# Designing a minibinder for a Clostridium FMN reductase-like protein

The target is an NADPH-dependent FMN reductase-like domain-containing protein from Clostridium, possibly just one domain of it. The site is mostly helical, with hydrophobic side chains set among lysines. All structures and binding effects here are computed rather than measured, and may be mistaken.

Target sequence: MKKIVAIVGSPKPSESSVTASIVNSFLDLLVNKGKEIQSEVIVLSEKDVLPCKGCMLCSKNGSCPIDDDFIAIKKSMREADLLIFASPVHFNHVSSIFQNFIERSLIGLHTFDHIGKPFINFITTNGSGEKEADKYLTKIGLLFGAIKLGSVIKIDNDKFNEEDFNKLATKVNMILAGQKKLKPTLMNKLYFYSMKSIIKNNKKYFQYETKVWKERSWI

Starting binder, 64 residues: MEEMYLKIYNRLQYKDELTDEEIAELGELVYEYFKDDEEEFEEFLDVLDDDTAKLLRKLFNKEK

Predicted structure:
Amino acid sequence: MKKIVAIVGSPKPSESSVTASIVNSFLDLLVNKGKEIQSEVIVLSEKDVLPCKGCMLCSKNGSCPIDDDFIAIKKSMREADLLIFASPVHFNHVSSIFQNFIERSLIGLHTFDHIGKPFINFITTNGSGEKEADKYLTKIGLLFGAIKLGSVIKIDNDKFNEEDFNKLATKVNMILAGQKKLKPTLMNKLYFYSMKSIIKNNKKYFQYETKVWKERSWI
Amino acid sequence: MEEMYLKIYNRLQYKDELTDEEIAELGELVYEYFKDDEEEFEEFLDVLDDDTAKLLRKLFNKEK
Repeated sequence: MKKIVAIVGSPKPSESSVTASIVNSFLDLLVNKGKEIQSEVIVLSEKDVLPCKGCMLCSKNGSCPIDDDFIAIKKSMREADLLIFASPVHFNHVSSIFQNFIERSLIGLHTFDHIGKPFINFITTNGSGEKEADKYLTKIGLLFGAIKLGSVIKIDNDKFNEEDFNKLATKVNMILAGQKKLKPTLMNKLYFYSMKSIIKNNKKYFQYETKVWKERSWI
Repeated sequence: MEEMYLKIYNRLQYKDELTDEEIAELGELVYEYFKDDEEEFEEFLDVLDDDTAKLLRKLFNKEK
């Protein structure tokens, strides 16, 4: 059984969210074509994820001390075989709700918690800013160590590429069925060695990261 | 290899501030990495901004 977890940064609940709707349409397409696929769509506005306080205790102890829904979301992502990062465009960026989730994820970015996992971005906009938001979420996926499969971008009702949508679903089904093997890209290697340099040169500041990187023989 | 990846990363982060020599070096490094797999090169370009992708494609073709 393969598991897909989608993180949706919609400020609206699932039933009113265009972003969640497109993610669900994609998942329905996958389930109809691929058997033994399970999905979880996490709409962040329906969860209690408090703002990061900037305390850096995660870098010291390995986890965020805030006891809220972020803990369950992190667990769901860890169990996933494929991640979806989905956001509407707000001010040429991801939504503030998605940005908050990212900030709570700091330690997972520093320790490459999703290394080798495929990920897909879903971006929705009523105008512009999709390239900037997609680039940002791509960076976040790369910092998790994940491998980008592609993006689905919806610009109002008139600018949606159904061919790319279906092509990506076919690629996902092949990967999840074991018919296509993923390997790290050059971009994955660039981000990995950049983080390696940062950790090696700042070990006192990144105590937990240093421990994990040593345990994994990365340093 | 580590040094190569860091050099490529740093050059991409500051591409608008590169000397002509640094640009040529970036082109050589990218060519050597992708010369045997142009499909992977195109996939790499797809995750870059348009101006950077255009620059790297030009440099790659020049090294051929």

In the starting model, binder residues E2, Y5, L6, I8 and Y9 in helix 1 lie along the target helix spanning L186 to S197. The binder's Y33, F34 and F44 gather around target L186, its F44, V47 and L48 meet M187, and its D50 forms a salt bridge with K131.

Each candidate is compared with the reference, the best design so far, which is initially the starting binder. Substitutions are always in the binder.

## Candidate 1

What happens when L6M and F44A are combined?

Prediction: The candidate ranks far worse. In the reference, L6 in helix 1 rests against target Y193 and S197, while F44 in helix 3 covers L186 and M187. The candidate has no reliable bound model. Alanine removes a whole ring and methionine is more flexible than leucine, so either could loosen the fit.

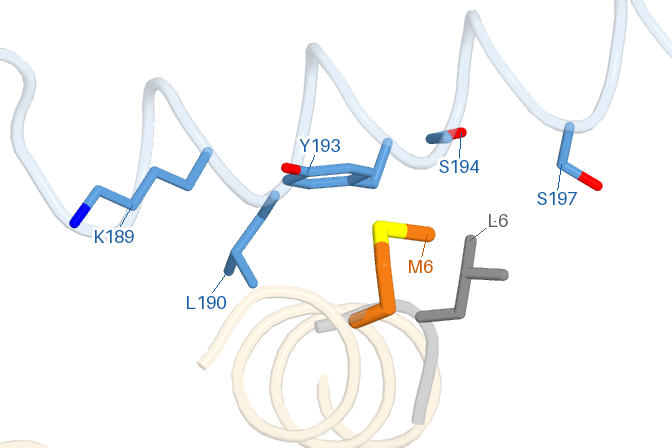
L6M is overlaid on the reference pose near target Y193 and S197, with the old side chain gray, the new one orange and target residues blue. In every panel, a dashed line is a polar contact in that particular model; the discussion ignores those that don't recur across predictions.

## Candidate 2

How does F44L fare on its own?

Prediction: It is expected to be a much weaker binder, and its placement on the target becomes uncertain. Leucine is still hydrophobic, which suggests that covering target L186 and M187 takes the size or flat shape of phenylalanine. That would also fit the result with alanine.

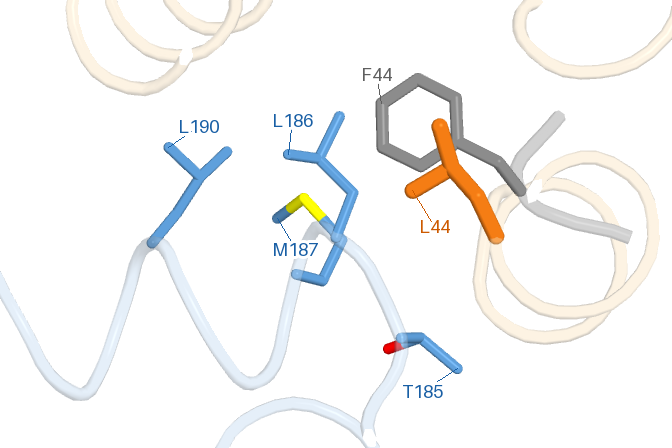
F44L is shown with target T185, L186, M187 and L190.

## Candidate 3

What do M1D and F34H do together?

Prediction: They bring a large predicted loss. M1, at the binder's tip, has no lasting target contact, whereas F34 in helix 2 sits against target L186. The new complex cannot be modelled with confidence. A polar histidine plausibly suits that leucine poorly, though M1D may contribute.

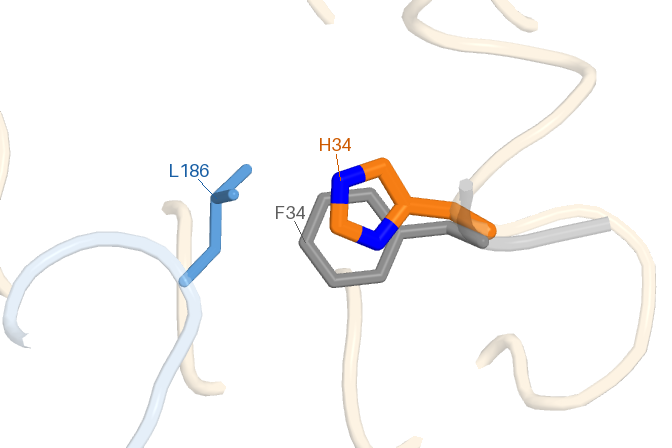
F34H is overlaid on the reference pose beside target L186.

## Candidate 4

What is the effect of V47Y in helix 3?

Prediction: The candidate ranks better and becomes the reference. Valine touches only target M187. Tyrosine keeps that contact and extends to T138, L142 and K148. Elsewhere, binder F44 picks up target L190, while binder Y9 loses Y191 and binder L48 loses M187.

The gain probably comes from the larger ring covering nonpolar surface beyond valine's reach, joining a neighboring target helix to the interface.

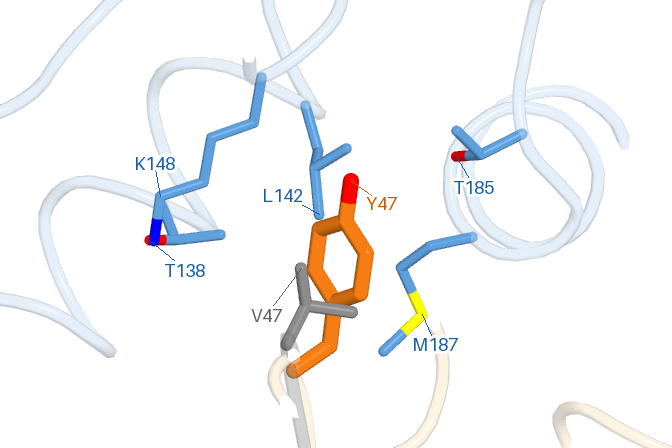
V47Y is shown with target T138, L142, K148 and M187.

## Candidate 5

How does Y47N compare with the reference?

Prediction: A much weaker binder is expected, so Y47 stays. With asparagine replacing the ring that spans target T138, L142, K148 and M187, no dependable pose emerges. Even the small valine supports a pose, so asparagine's polarity probably matters as well as its short reach.

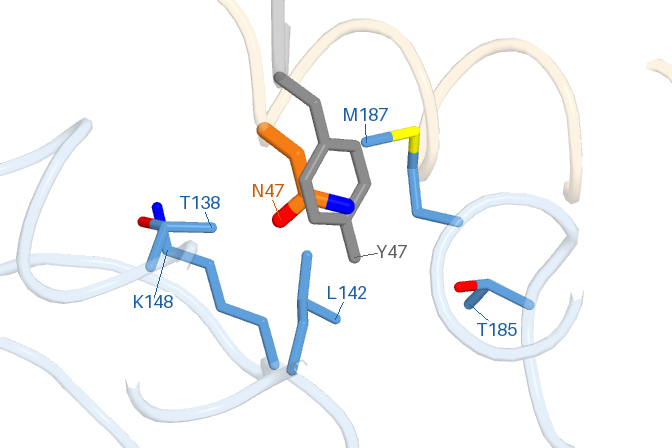
Y47N is shown with target T138, L142, K148 and M187.

## Candidate 6

What follows from Y33E with D50E?

Prediction: The pair ranks far worse. Y33 in helix 2 lies against target L186 and hydrogen-bonds to K189, while D50 in helix 4 has no persistent contact in this reference. The candidate's binding mode is unresolved. Glutamate could in principle pair with K189 but cannot replace a ring against leucine, making Y33E the likelier, though unproven, cause.

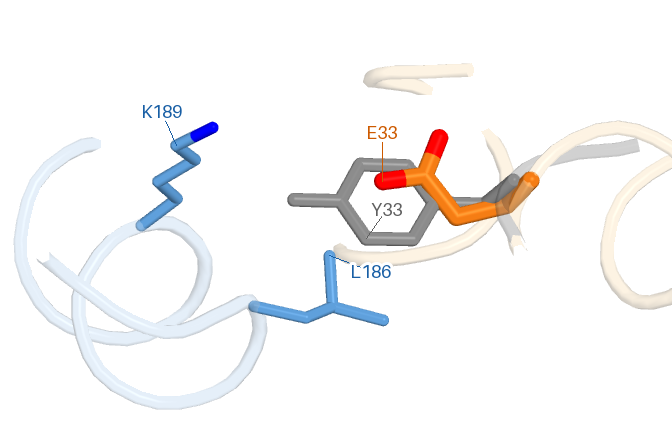
Y33E is overlaid on the reference pose near target L186 and K189.

## Candidate 7

Where do Y9I and Y47K leave the design?

Prediction: The result is a large predicted loss, with no trustworthy pose. Both substitutions remove an interface ring: Y9 from target L190 and S194, and Y47 from the patch around L142 and M187. Lysine also brings positive charge near target K148, which may be unfavorable. The two effects cannot be separated.

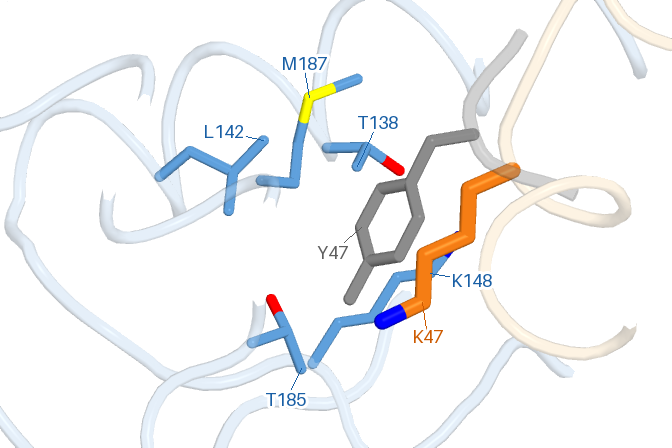
Y47K is overlaid on the reference pose near target T138, L142, K148 and M187.

## Candidate 8

What comes of K15I and E17D in helix 1?

Prediction: This is expected to be a stronger binder, and both substitutions join Y47 in the new reference. Neither position makes steady contact with the target before or after, so contacts do not explain the gain. An effect on the binder's own fold is possible, but neither substitution can be credited alone.

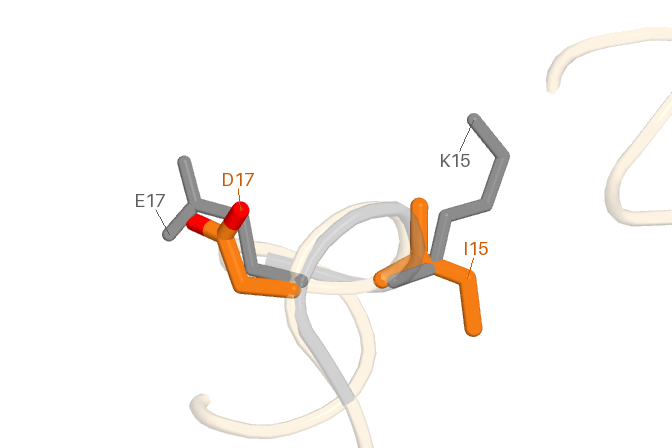
K15I and E17D are shown, with no target residue near enough to draw.

## Candidate 9

How does the design respond to E28R in helix 2?

Prediction: It ranks far worse. E28 has no regular target partner, yet with arginine the bound arrangement becomes uncertain. Contacts offer no explanation. Reversing the charge might disturb the binder's helices or reduce its attraction to a lysine-rich site.

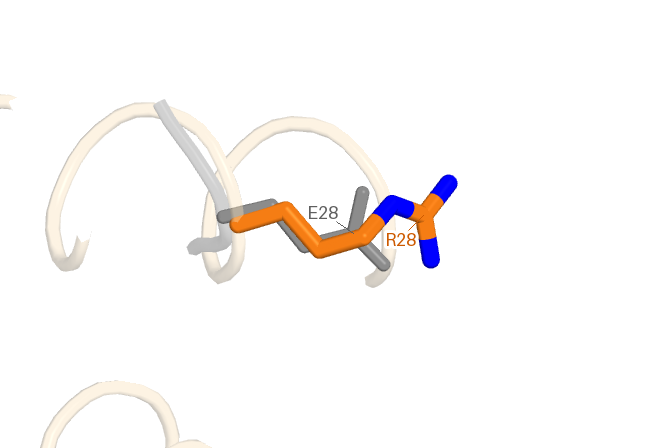
E28R is overlaid on the reference pose, with no target residue close enough to appear.

## Candidate 10

What happens with Q13M and I23K?

Prediction: The candidate ranks worse, and the reference stands. Position 13 in helix 1 and position 23 in helix 2 lack stable target contacts in both designs. Any cause is presumably indirect, such as lysine disrupting internal packing that isoleucine provides.

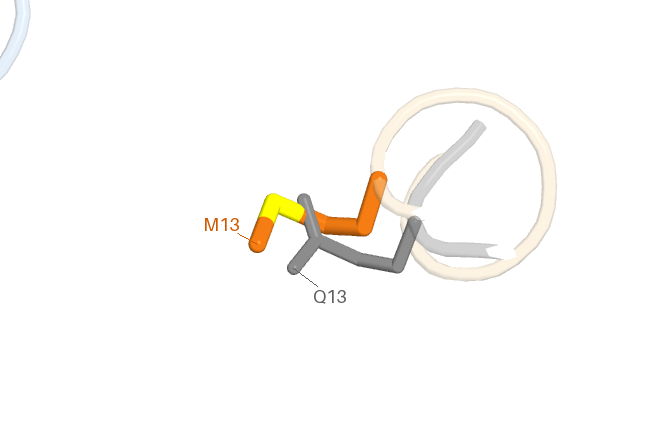
Q13M is shown, with no target residue within drawing range.

## Candidate 11

What is the combined effect of Y5V and F44V?

Prediction: Much weaker binding is expected. Y5 in helix 1 nestles among target L186, K189, L190 and Y193, and F44 also meets L186. With two valines, the binder has no convincing placement. These short, branched side chains probably leave gaps. The result agrees with the other losses at position 44, so it says little about Y5V itself.

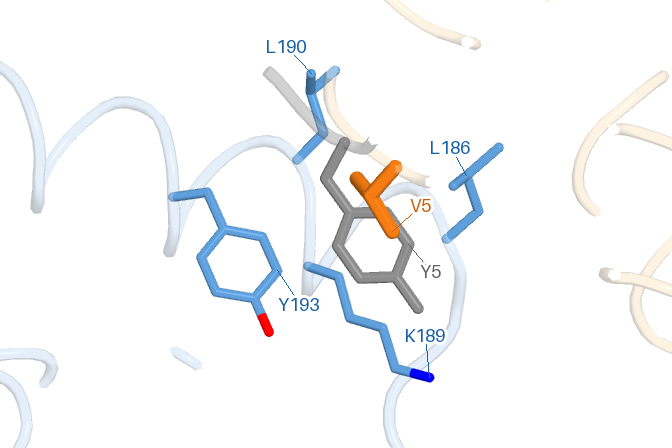
Y5V is shown with target L186, K189, L190 and Y193.

## Candidate 12

How do E2D and E40G fare together?

Prediction: They give a large predicted loss. E2 in helix 1 leans on target Y193 and K196 and forms a salt bridge with the latter, while E40 in helix 3 only grazes K183. No reliable complex is obtained. Aspartate keeps the charge but may be too short, and glycine may destabilize helix 3.

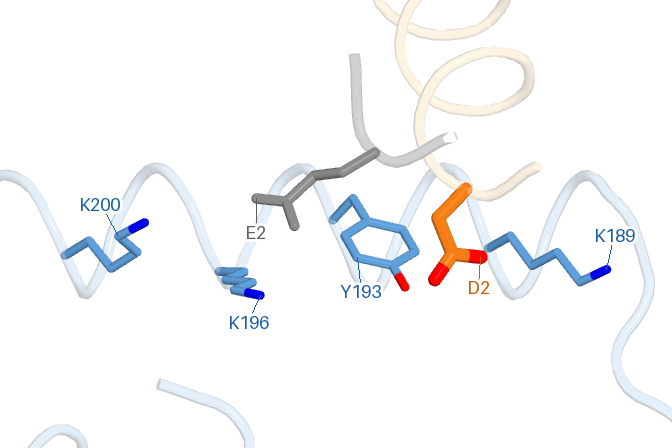
E2D is overlaid on the reference pose near target Y193, K196 and K200.

## Candidate 13

What about E2I with E40Q?

Prediction: This pair also ranks far worse, without a well-defined pose. Isoleucine cannot reproduce the salt bridge to target K196, and glutamine removes a negative charge near K183. Together with the previous candidate, this suggests that glutamate's length and charge both matter at position 2, although position 40 changes each time.

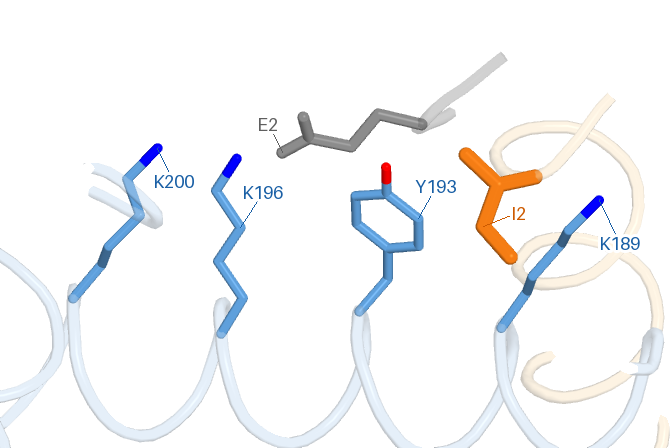
E2I is overlaid on the reference pose near target Y193, K196 and K200.

## Candidate 14

What does D49S do in the loop before helix 4?

Prediction: The candidate is expected to be a far weaker binder. D49 only brushes target K135, yet serine leaves the docking uncertain. So slight a contact hardly explains the result. Aspartate may help through longer-range attraction or by stabilizing the start of helix 4.

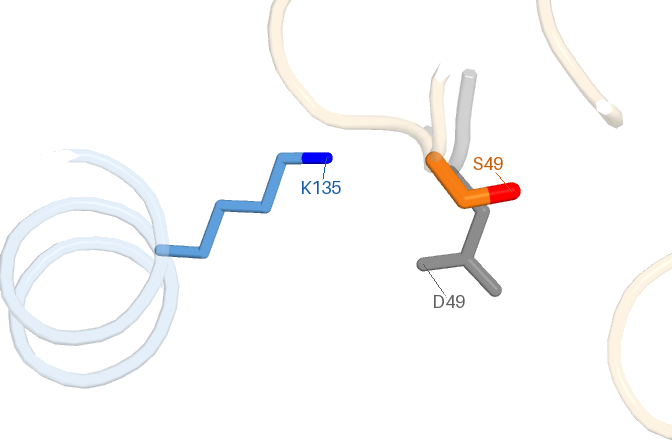
D49S is overlaid on the reference pose near target K135.

## Candidate 15

What results from Y5F with Q13M?

Prediction: There is a large predicted loss, and no credible bound model. Y5F keeps the ring that meets target L186, K189, L190 and Y193, removing only its hydroxyl. Q13 lies outside the interface, and Q13M is part of a milder loss in candidate 10. Suspicion therefore falls on Y5F, though no hydrogen bond from Y5 to the target is seen to explain it.

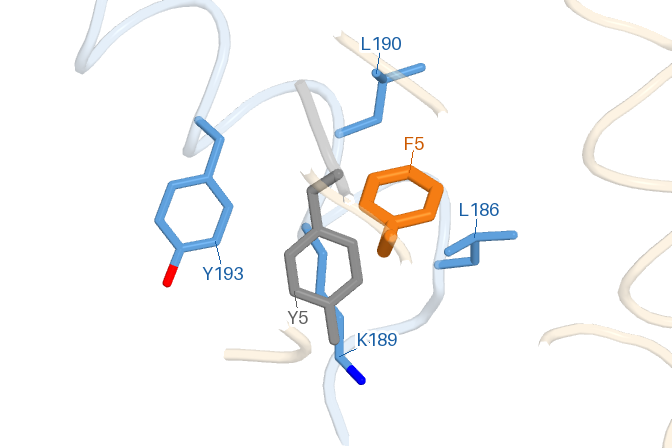
Y5F is shown with target L186, K189, L190 and Y193.

## Candidate 16

How does Y5F fare alongside F34Y?

Prediction: The candidate ranks far worse, and its pose is again unsettled. Both original rings contact target L186; one now loses a hydroxyl and the other gains one. Burying a new polar group at position 34 could be costly. The repeated loss with Y5F hints that tyrosine matters at position 5, but that substitution is never tested alone.

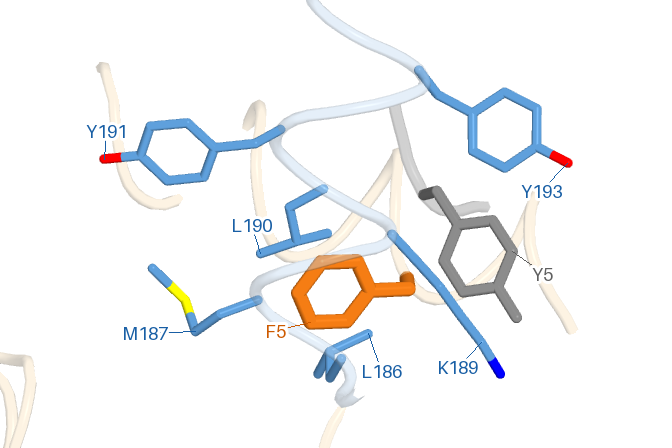
Y5F is overlaid on the reference pose near target L186, K189, L190 and Y193.

## The best design

Candidate 8 is the best overall, carrying K15I, E17D and V47Y. It ranks far better than the start, and its predicted interface is confident.

Final sequence: MEEMYLKIYNRLQYIDDLTDEEIAELGELVYEYFKDDEEEFEEFLDYLDDDTAKLLRKLFNKEK

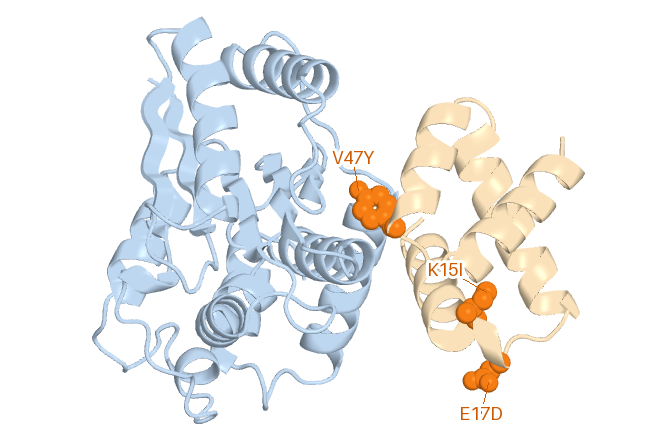
The final complex shows the target in pale blue, the binder in pale orange and the side chains that differ from the start as orange spheres.

## What the target wants

The predictions favor aromatic side chains around the target's L186, M187 and L190. Binder Y5, Y33, F34 and F44 surround L186, while I8 and Y9 join Y5 on L190, and L6 meets Y193 and S197. The clearest evidence is for phenylalanine at position 44, where even leucine ranks far worse, and tyrosine at 47, which in the final model covers target T138, L142 and M187. Support for the other rings comes from paired substitutions and is less certain.

Around this center, the models favor partners for the target's lysines. Binder E2 and D50 form salt bridges with K196 and K131, although the second is not present in every reference, and Y33 hydrogen-bonds to K189. D49 and E28 are worth keeping, as is the I15 and D17 pair, for reasons the contacts leave open.

The predictions argue against shrinking the interface rings, replacing them with small polar or charged residues, or stripping acidic side chains from the binder. Even an exchange between tyrosine and phenylalanine should not be assumed harmless.